# Reading an Interface, Mutation by Mutation: A Minibinder on an ABC System Middle Component

The target is the three component ABC system middle component from Xanthomonadaceae; the sequence shown may be one domain of it.

Target sequence: MVYNPSLGAYLLWCADRGYFSEVSEGMPIPLAYLVLPLALHWQSRKIGISTNKPSGLTMFAAKLGEHQEDLLAVHQRALALRELSLASISLACATRLMAIDPGAAKVLPLEANKLPKPSESIQKLGALCEKFGTWFARLPPEQVGSVLRIEF

Starting minibinder, 84 residues: MSKEELIKYLEKFLKRNLPQLKELIEIGGGDQTEDEMDLFVILVISAFANSDPEFANAVYSGGDENIEIAKKVVRKQVEKELKQ

Structure prediction before any mutation:
């Protein structure tokens, strides 16, 4: 598998910004590992785009679970993409999009108002990840895992 | 600052900061598609702009034209380092 952490770094930053916008705290690191499995999967992406922000993670998971194998596969995808997620966090930190708070086990989104705009398609995917971040923030991290059928 | 002056400034900046650029290239991976390279380049520009106010002013004071010049200069240096 050839992996490219640049896209992952951008998407994780967007999700972290969404999380921060809801609770004024950085996203717990375990939740960062769920962003790419959802954003880089065609069906999860389609459902995420079509699910309004107020509807929340529970509605998203219910829609994803209409095809039971898609919801059950989220954990397997998170495991398969673990290296990509780690490299993406590392690149996001190295490029100062995020900072790790090791005491709290969270990633804090940094101001990157000088980031040149990526392509429109990448911006749309970033907006989806920002929405995922807002949804994660509305639930305790354990409940995010149970809703998405993830074992931490 | 003229376009020629901006290019020379950016080339000198990248040479001076080559170790930091090499670290980012190592983290960001090897060969990339055109679209992935585009994204990596804007991440590099953002990293330098957030850490160096002079770099930020040079790239952002002239609007989209200076940003596009910065993308080309940074990309050229990244491609050079990937061939080594």
């Amino acid at each position: 598998m050839v992996y490219n952490p640049s896209l992952g770094a951008y998407l994780l930053w967007c999700a972290d910004r969404g999380y921060f916008s809801e609770v004024s705290e950085g996203m717990p690191i375990p939740l960062a590992y769920l962003v790419l499995p959802l954003a880089l999967h065609w069906q999860s992406r389609k459902i995420g785009i079509s699910t309004n922000k107020p509807s929340g993670l529970t509605m998203f998971a219910a829609k994803l679970g209409e095809h039971q194998e898609d919801l059950l596969a989220v954990h397997q995808r998170a495991l398969a993409l673990r290296e990509l997620s780690l490299a993406s966090i590392s690149l996001a930190c190295a490029t100062r999009l995020m900072a790790i708070d090791p005491g709290a086990a969270k990633v804090l989104p940094l101001e990157a108002n000088k980031l040149p705009k990526p392509s429109e398609s990448i911006q749309k995917l970033g907006a989806l990840c920002e929405k995922f971040g807002t949804w994660f923030a509305r639930l305790p991290p354990e409940q995010v895992g149970s809703v998405l059928r993830i074992e931490f | 600052m003229s376009k020629e002056e901006l290019i020379k400034y950016l080339e000198k900046f990248l040479k001076r900061n080559l170790p930091q650029l090499k670290e980012l290239i190592e983290i960001g991976g090897g060969d990339q598609t055109e679209d992935e390279m585009d994204l990596f380049v804007i991440l590099v520009i953002s990293a330098f702009a957030n850490s160096d106010p002079e770099f930020a002013n040079a790239v952002y004071s002239g609007g989209d034209e200076n940003i596009e010049i910065a993308k080309k200069v940074v990309r050229k240096q990244v491609e050079k380092e990937l061939k080594q």

Everything below is computed, not measured: the structures are models, and each reported effect rests on how a structure prediction model scores the interface.

## L39Y with I42V

Problem: The starting design is the current lead. Two mutations go into its helix 2. Leu39 packs against Ser6, Leu7 and Tyr10 of the target, and Ile42 packs against target Leu115, Pro116 and Pro118. Tyrosine adds a ring and a hydroxyl at 39; valine trims the side chain at 42. Classify the effect of L39Y plus I42V on interface affinity: enhancing, neutral, or detrimental?

Solution: Detrimental, and by a large margin, in the prediction. Neither new side chain settles into a reliable position in the model, so the lead stays unchanged. A plausible reason is that the two greasy contacts no longer fill their space well, but the pair cannot show which mutation matters more.

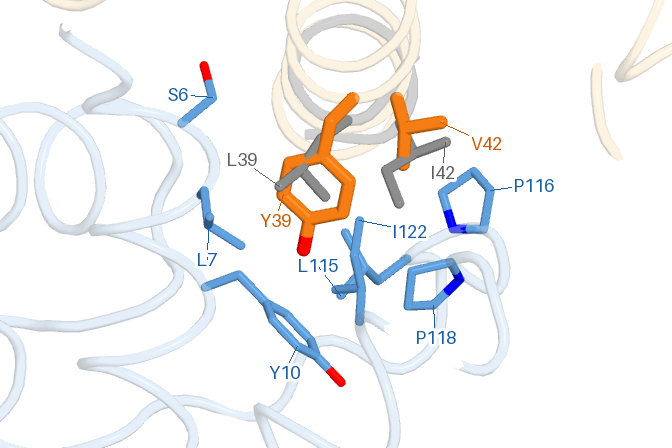
Close-up of L39Y and I42V, with the old side chains in gray, the new ones in orange and target residues including Ser6, Tyr10, Leu115 and Pro116 in blue. In every panel, a dashed line is a polar contact in that particular model; a bond that most other predictions lack is treated as absent in the text.

## L43V

Problem: Leu43, also in helix 2, packs against target Ser6 and Leu97. Valine keeps the side chain hydrophobic but makes it smaller. How would binding to the target shift if the binder took on L43V?

Solution: It would probably weaken, according to the model, and the lead keeps its leucine. Val43 has no dependable placement in the predicted complex. Since the greasy character is preserved, the lost size is the likelier cause.

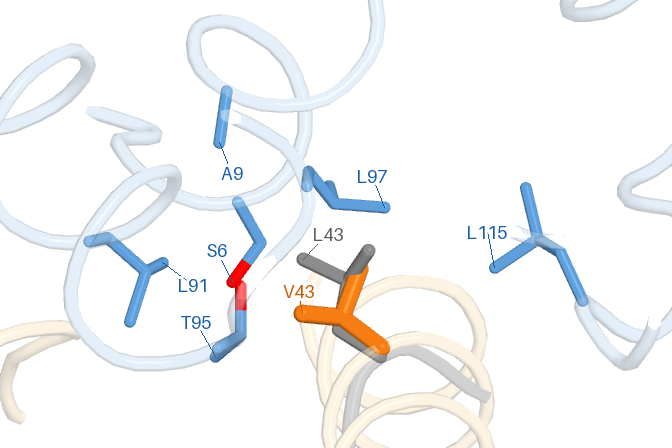
Close-up of L43V, with target residues including Ser6, Thr95 and Leu97.

## E36I

Problem: Glu36 sits in helix 2, where it hydrogen-bonds to target Asn4 and packs against it. Isoleucine gives up the charge and the hydrogen bond for a branched hydrophobic side chain. Statement: E36I would impair recognition of the target. True?

Solution: Not true; recognition is predicted to improve, and E36I joins the lead. Ile36 still packs against Asn4 and now reaches target Leu7 as well. Nearby, binder Asp35 gains hydrogen bonds to target Ser119 and Ser121, and Asn50 comes to pack on target Arg96, while Ile45 lets go of target Pro116. The likely benefit is a hydrophobic side chain meeting a hydrophobic neighbor, Leu7.

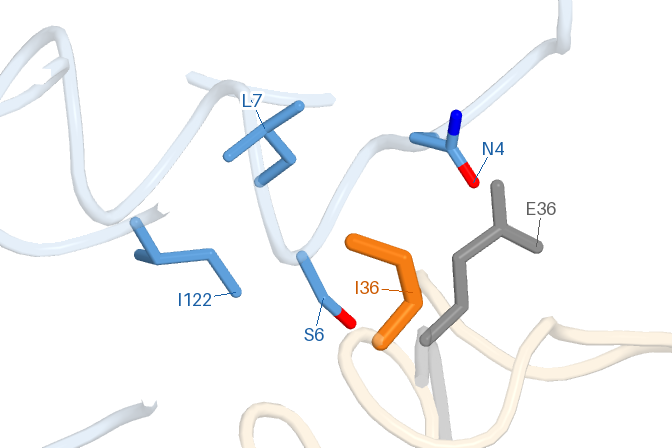
Close-up of E36I, with target residues Asn4, Ser6, Leu7 and Ile122.

## A47S

Problem: Ala47 in helix 2 packs against target Thr95. Serine is nearly the same size but adds a hydroxyl. Summarise the binding consequence of the A47S variant for the target.

Solution: Unaltered binding, as far as the prediction can tell, so the lead keeps alanine. Ser47 packs against the same Thr95 and picks up no hydrogen bond, which fits the lack of change.

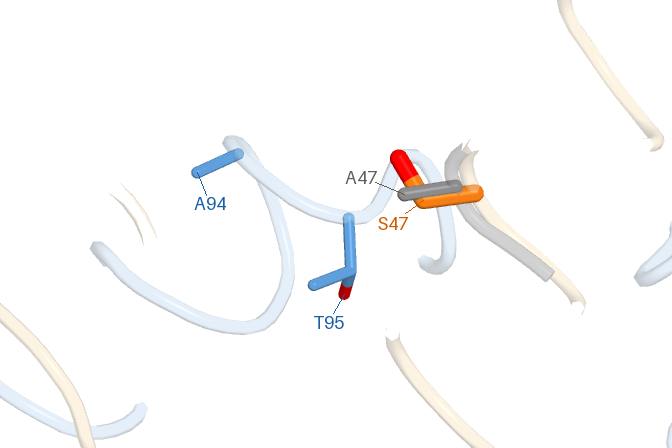
Close-up of A47S, with target residues Ala94 and Thr95.

## D35L with N50V

Problem: Two polar residues of helix 2 become hydrophobic. Asp35 hydrogen-bonds to target Ser119 and Ser121 and packs against Ile122; Asn50 packs against target Arg96. What does D35L plus N50V do to the strength of the complex?

Solution: It weakens it greatly in the prediction, and the lead is kept as it was. Leu35 retains only the Ile122 contact, while Val50 touches Arg96 and adds target Asn113. Elsewhere, Leu43 loses its packing on target Thr95. The missing hydrogen bonds to the two serines are a reasonable suspect, though the paired mutations prevent a firm assignment.

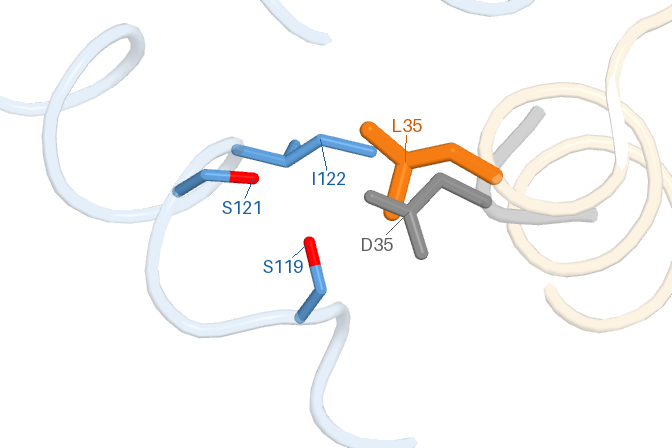
Close-up of D35L, with target residues Ser119, Ser121 and Ile122.

## Q32Y with L39H

Problem: Gln32, in the loop before helix 2, makes only slight contact with target Asn4. Leu39 packs against target Ser6, Leu7, Tyr10 and Ile122. The variant puts tyrosine at 32 and histidine at 39. Classify the effect of this pair on interface affinity: enhancing, neutral, or detrimental?

Solution: Detrimental, with a large predicted loss; neither mutation is carried forward. Tyr32 contacts Asn4 no more than glutamine did. His39 keeps Ser6, Tyr10 and Ile122 but drops Leu7. A polar ring replacing a greasy side chain may explain part of the loss, although the two changes are not separated here.

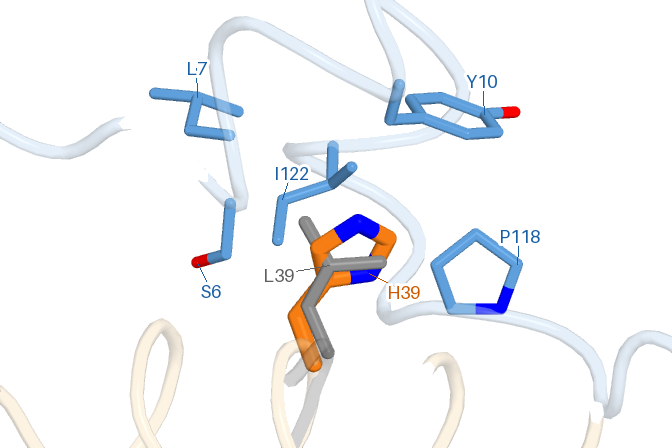
Close-up of L39H, with target residues including Ser6, Leu7, Tyr10 and Ile122.

## S46N

Problem: Ser46 in helix 2 lies near target Thr95, Ala112 and Leu115 with only light contact. Asparagine is longer and carries an amide. How would binding to the target shift if the binder took on S46N?

Solution: It would probably strengthen, and the predicted gain is large; S46N joins E36I in the lead. The Asn46 side chain hydrogen-bonds to the backbone of Thr95 and packs on Leu115. This comes even as binder Tyr60 loses its hydrogen bond to the backbone of target Lys114. The longer amide probably reaches a polar partner that serine does not.

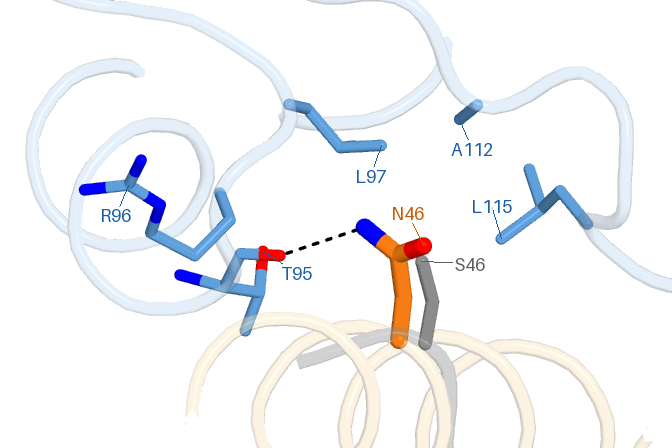
Close-up of S46N, with target residues including Thr95, Ala112 and Leu115.

## N50D

Problem: Asn50 in helix 2 packs against target Arg96. Aspartate has almost the same shape but brings a negative charge toward a positive one. Statement: N50D would impair recognition of the target. True?

Solution: Not true; recognition is predicted to stay steady, and the lead retains asparagine. Asp50 does form a salt bridge with Arg96, while binder Ile42 gives up its contact with target Pro118. The contacts alone do not explain why the added charge pairing brings no net gain.

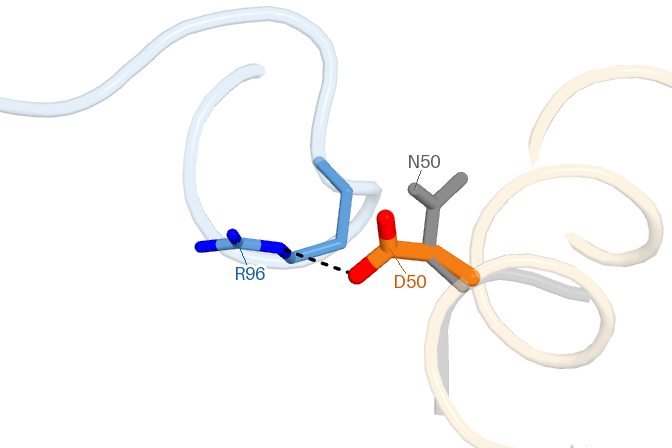
Close-up of N50D, with target residue Arg96.

## L43T

Problem: In the current lead, Leu43 packs against target Ser6, Thr95 and Leu97. Threonine is smaller and carries a hydroxyl. Summarise the binding consequence of the L43T variant for the target.

Solution: Strongly reduced binding, by prediction, so leucine stays. Thr43 touches Thr95 but no longer Ser6 or Leu97. The side chain is both shorter and more polar, and either property could cost packing here.

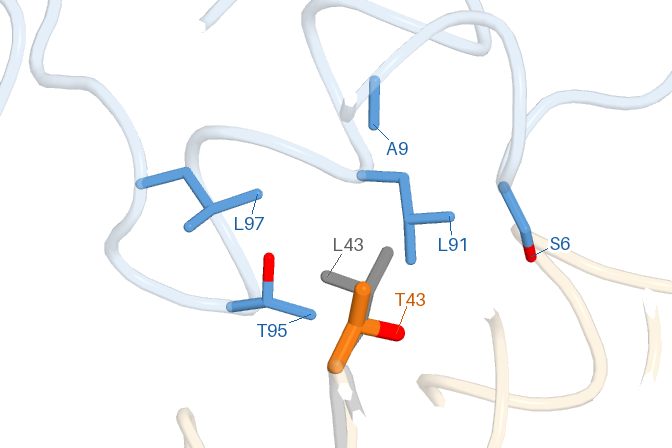
Close-up of L43T, with target residues including Ser6, Thr95 and Leu97.

## I27L with D31P

Problem: Ile27 in helix 1 packs against target Leu91. Asp31, in the following loop, has no lasting contact with the target. The variant places leucine at 27 and proline at 31. What does it do to the strength of the complex?

Solution: It strengthens it, the model suggests, and both mutations enter the lead. Leu27 still packs on Leu91, and Pro31 only grazes target Asn4. The larger differences lie nearby: the backbones of binder Gly28 and Gly30 hydrogen-bond to Asn4, and Gln32 packs on target Val2, while Ile42 loses Pro118. Proline's restricted backbone may help hold the loop, but the credit cannot be divided between the two mutations.

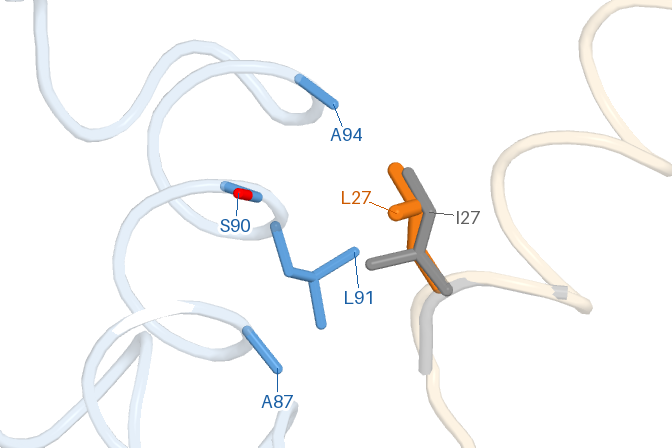
Close-up of I27L, with target residues including Ser90, Leu91 and Ala94.

## G30E

Problem: Gly30 sits in the loop after helix 1, and its backbone hydrogen-bonds to target Asn4. Glutamate adds a long, charged side chain. Classify the effect of G30E on interface affinity: enhancing, neutral, or detrimental?

Solution: Neutral in the prediction, and the lead keeps glycine. Glu30 loses the hydrogen bond and makes only faint contact with Asn4. That single bond therefore seems to contribute little by itself.

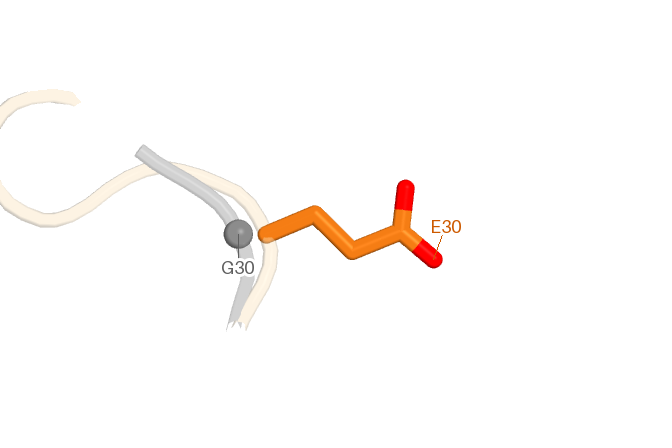
Close-up of G30E, with no target residue near enough to be drawn.

## L39F

Problem: Leu39 packs against target Ser6, Tyr10 and Ile122 in the current lead. Phenylalanine stays hydrophobic but is bulkier and aromatic. How would binding to the target shift if the binder took on L39F?

Solution: It would likely weaken, and the predicted drop is large, so Leu39 remains. Phe39 keeps Tyr10 but exchanges Ser6 and Ile122 for target Leu115 and Pro118, and the Gly30 backbone hydrogen bond to Asn4 disappears. The ring is probably too bulky to sit where leucine does.

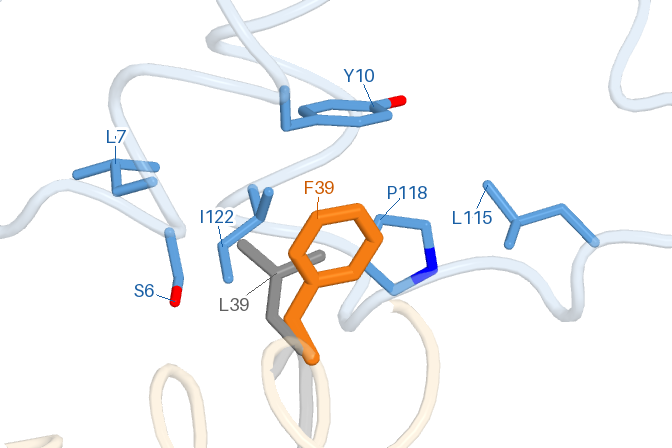
Close-up of L39F, with target residues including Ser6, Tyr10, Leu115 and Ile122.

## D38Q

Problem: Asp38 in helix 2 has slight contact with target Lys117 and Pro118. Glutamine is longer and uncharged. Statement: D38Q would impair recognition of the target. True?

Solution: Not true; recognition is expected to hold steady, and the lead keeps aspartate. Gln38 has no lasting contact, while binder Ile42 regains Pro118 and Lys71 packs on target Pro116. A residue that touches so little probably has little to lose.

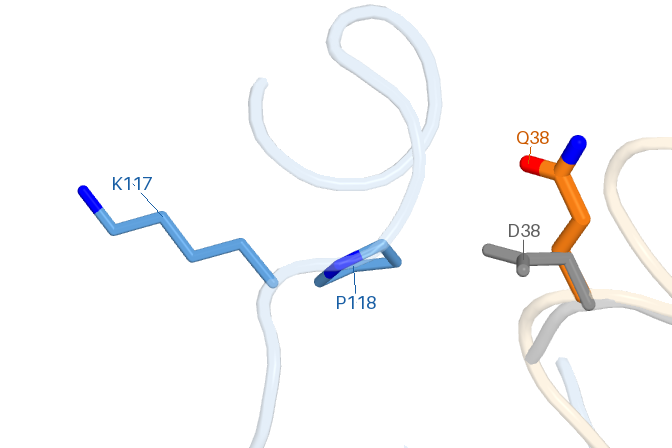
Close-up of D38Q, with target residues Lys117 and Pro118.

## L43K

Problem: Leu43 still packs against target Ser6, Thr95 and Leu97. Lysine offers length, but ends in a positive charge. Summarise the binding consequence of the L43K variant for the target.

Solution: Reduced binding, with a large predicted loss; the lead is unchanged. Lys43 has no trustworthy position in the model. A charged group is likely a poor match for a spot leucine fills with greasy packing.

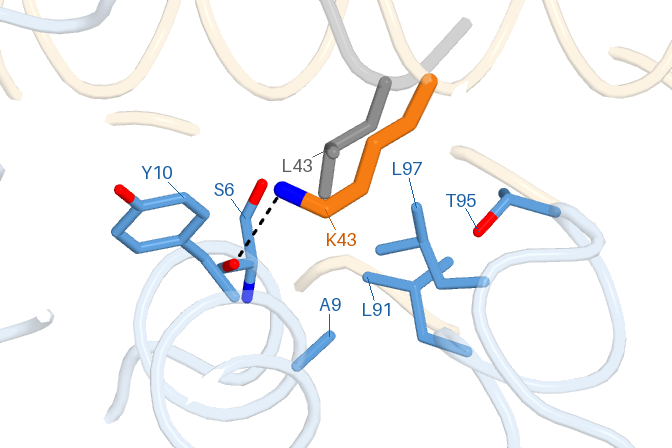
Close-up of L43K, with target residues including Ser6, Thr95 and Leu97.

## L27F with D35L

Problem: Leu27 in helix 1 packs against target Leu91, and Asp35 in helix 2 hydrogen-bonds to target Ser119. The variant introduces phenylalanine at 27 and leucine at 35. What does it do to the strength of the complex?

Solution: It weakens it, the prediction says, and neither mutation is kept. Phe27 actually touches more of the target, reaching Ser90, Leu91 and Ala94. Leu35 loses the hydrogen bond and only brushes Ser119, Ser121 and Ile122. That lost polar contact may outweigh the extra packing, though the pair leaves this open.

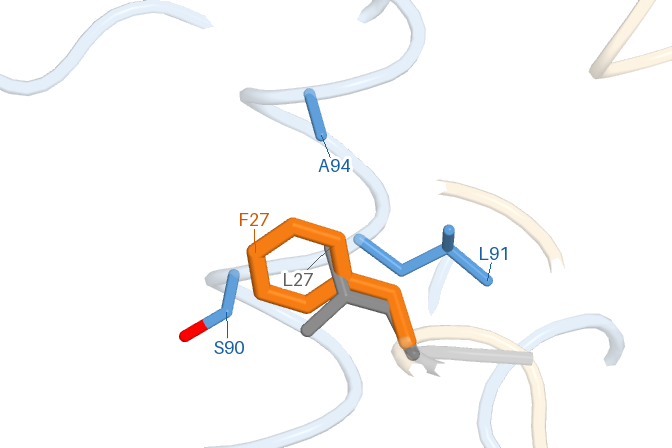
Close-up of L27F, with target residues Ser90, Leu91 and Ala94.

## G28Q with I42Y

Problem: The backbone of Gly28, in helix 1, hydrogen-bonds to target Asn4. Ile42 in helix 2 packs against target Leu115 and Pro116. The variant has glutamine at 28 and tyrosine at 42. Classify its effect on interface affinity: enhancing, neutral, or detrimental?

Solution: Detrimental, in the model's estimate, so the lead stands. Gln28 hydrogen-bonds to Asn4 and Ser6, and Tyr42 still packs on Leu115 and Pro116. Around them, Leu39 loses Ile122, Asn46 trades Leu115 for Ala112, and Ile67 loses Pro116. Tyrosine's bulk may disturb its neighbors, but the mutations are not tested apart.

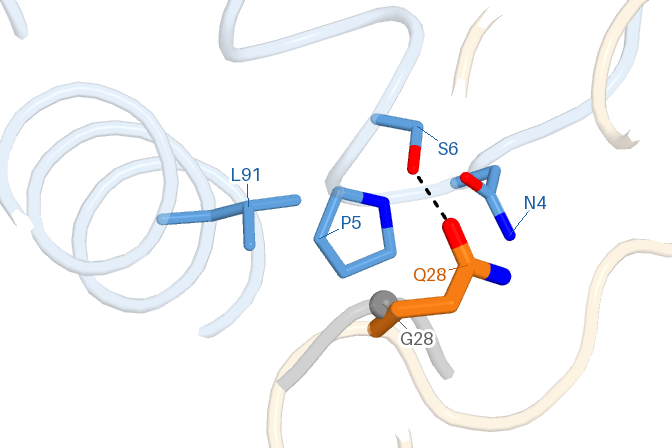
Close-up of G28Q, with target residues Asn4, Pro5, Ser6 and Leu91.

## The Final Design

The best design overall carries I27L, D31P, E36I and S46N, and its predicted binding is far stronger than that of the starting design.

Final sequence: MSKEELIKYLEKFLKRNLPQLKELIELGGGPQTEDIMDLFVILVINAFANSDPEFANAVYSGGDENIEIAKKVVRKQVEKELKQ

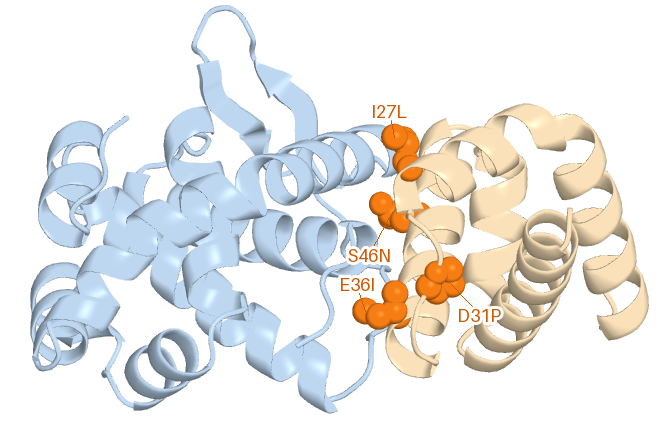
The whole final complex, with the target in pale blue, the binder in pale orange and the side chains that differ from the start as orange spheres.

## What This Target Wants from a Binder

The predictions favor a helix 2 with a greasy core and a few well-placed polar groups. Leu43 is the clearest anchor: valine, threonine and lysine all do worse there, so it wants leucine's size without polarity or charge. Leu39 also looks demanding. Phenylalanine alone is costly, and tyrosine and histidine fail in pairs, so rings are best avoided. Position 36 favors isoleucine, beside target Asn4 and Leu7.

Position 46 rewards asparagine, whose side chain bonds to the backbone of target Thr95. Asp35, facing target Ser119, is probably worth keeping polar, since both variants with leucine there weaken, though each carries a second mutation. Ile42, against Leu115 and Pro116, is likewise best left alone, with the same doubt. Leucine at 27 and proline at 31 help as a pair.

Positions 30, 38, 47 and 50 tolerate the single changes tried, so they offer freedom rather than obvious gains. A new contact, even a salt bridge, does not guarantee a better predicted interface.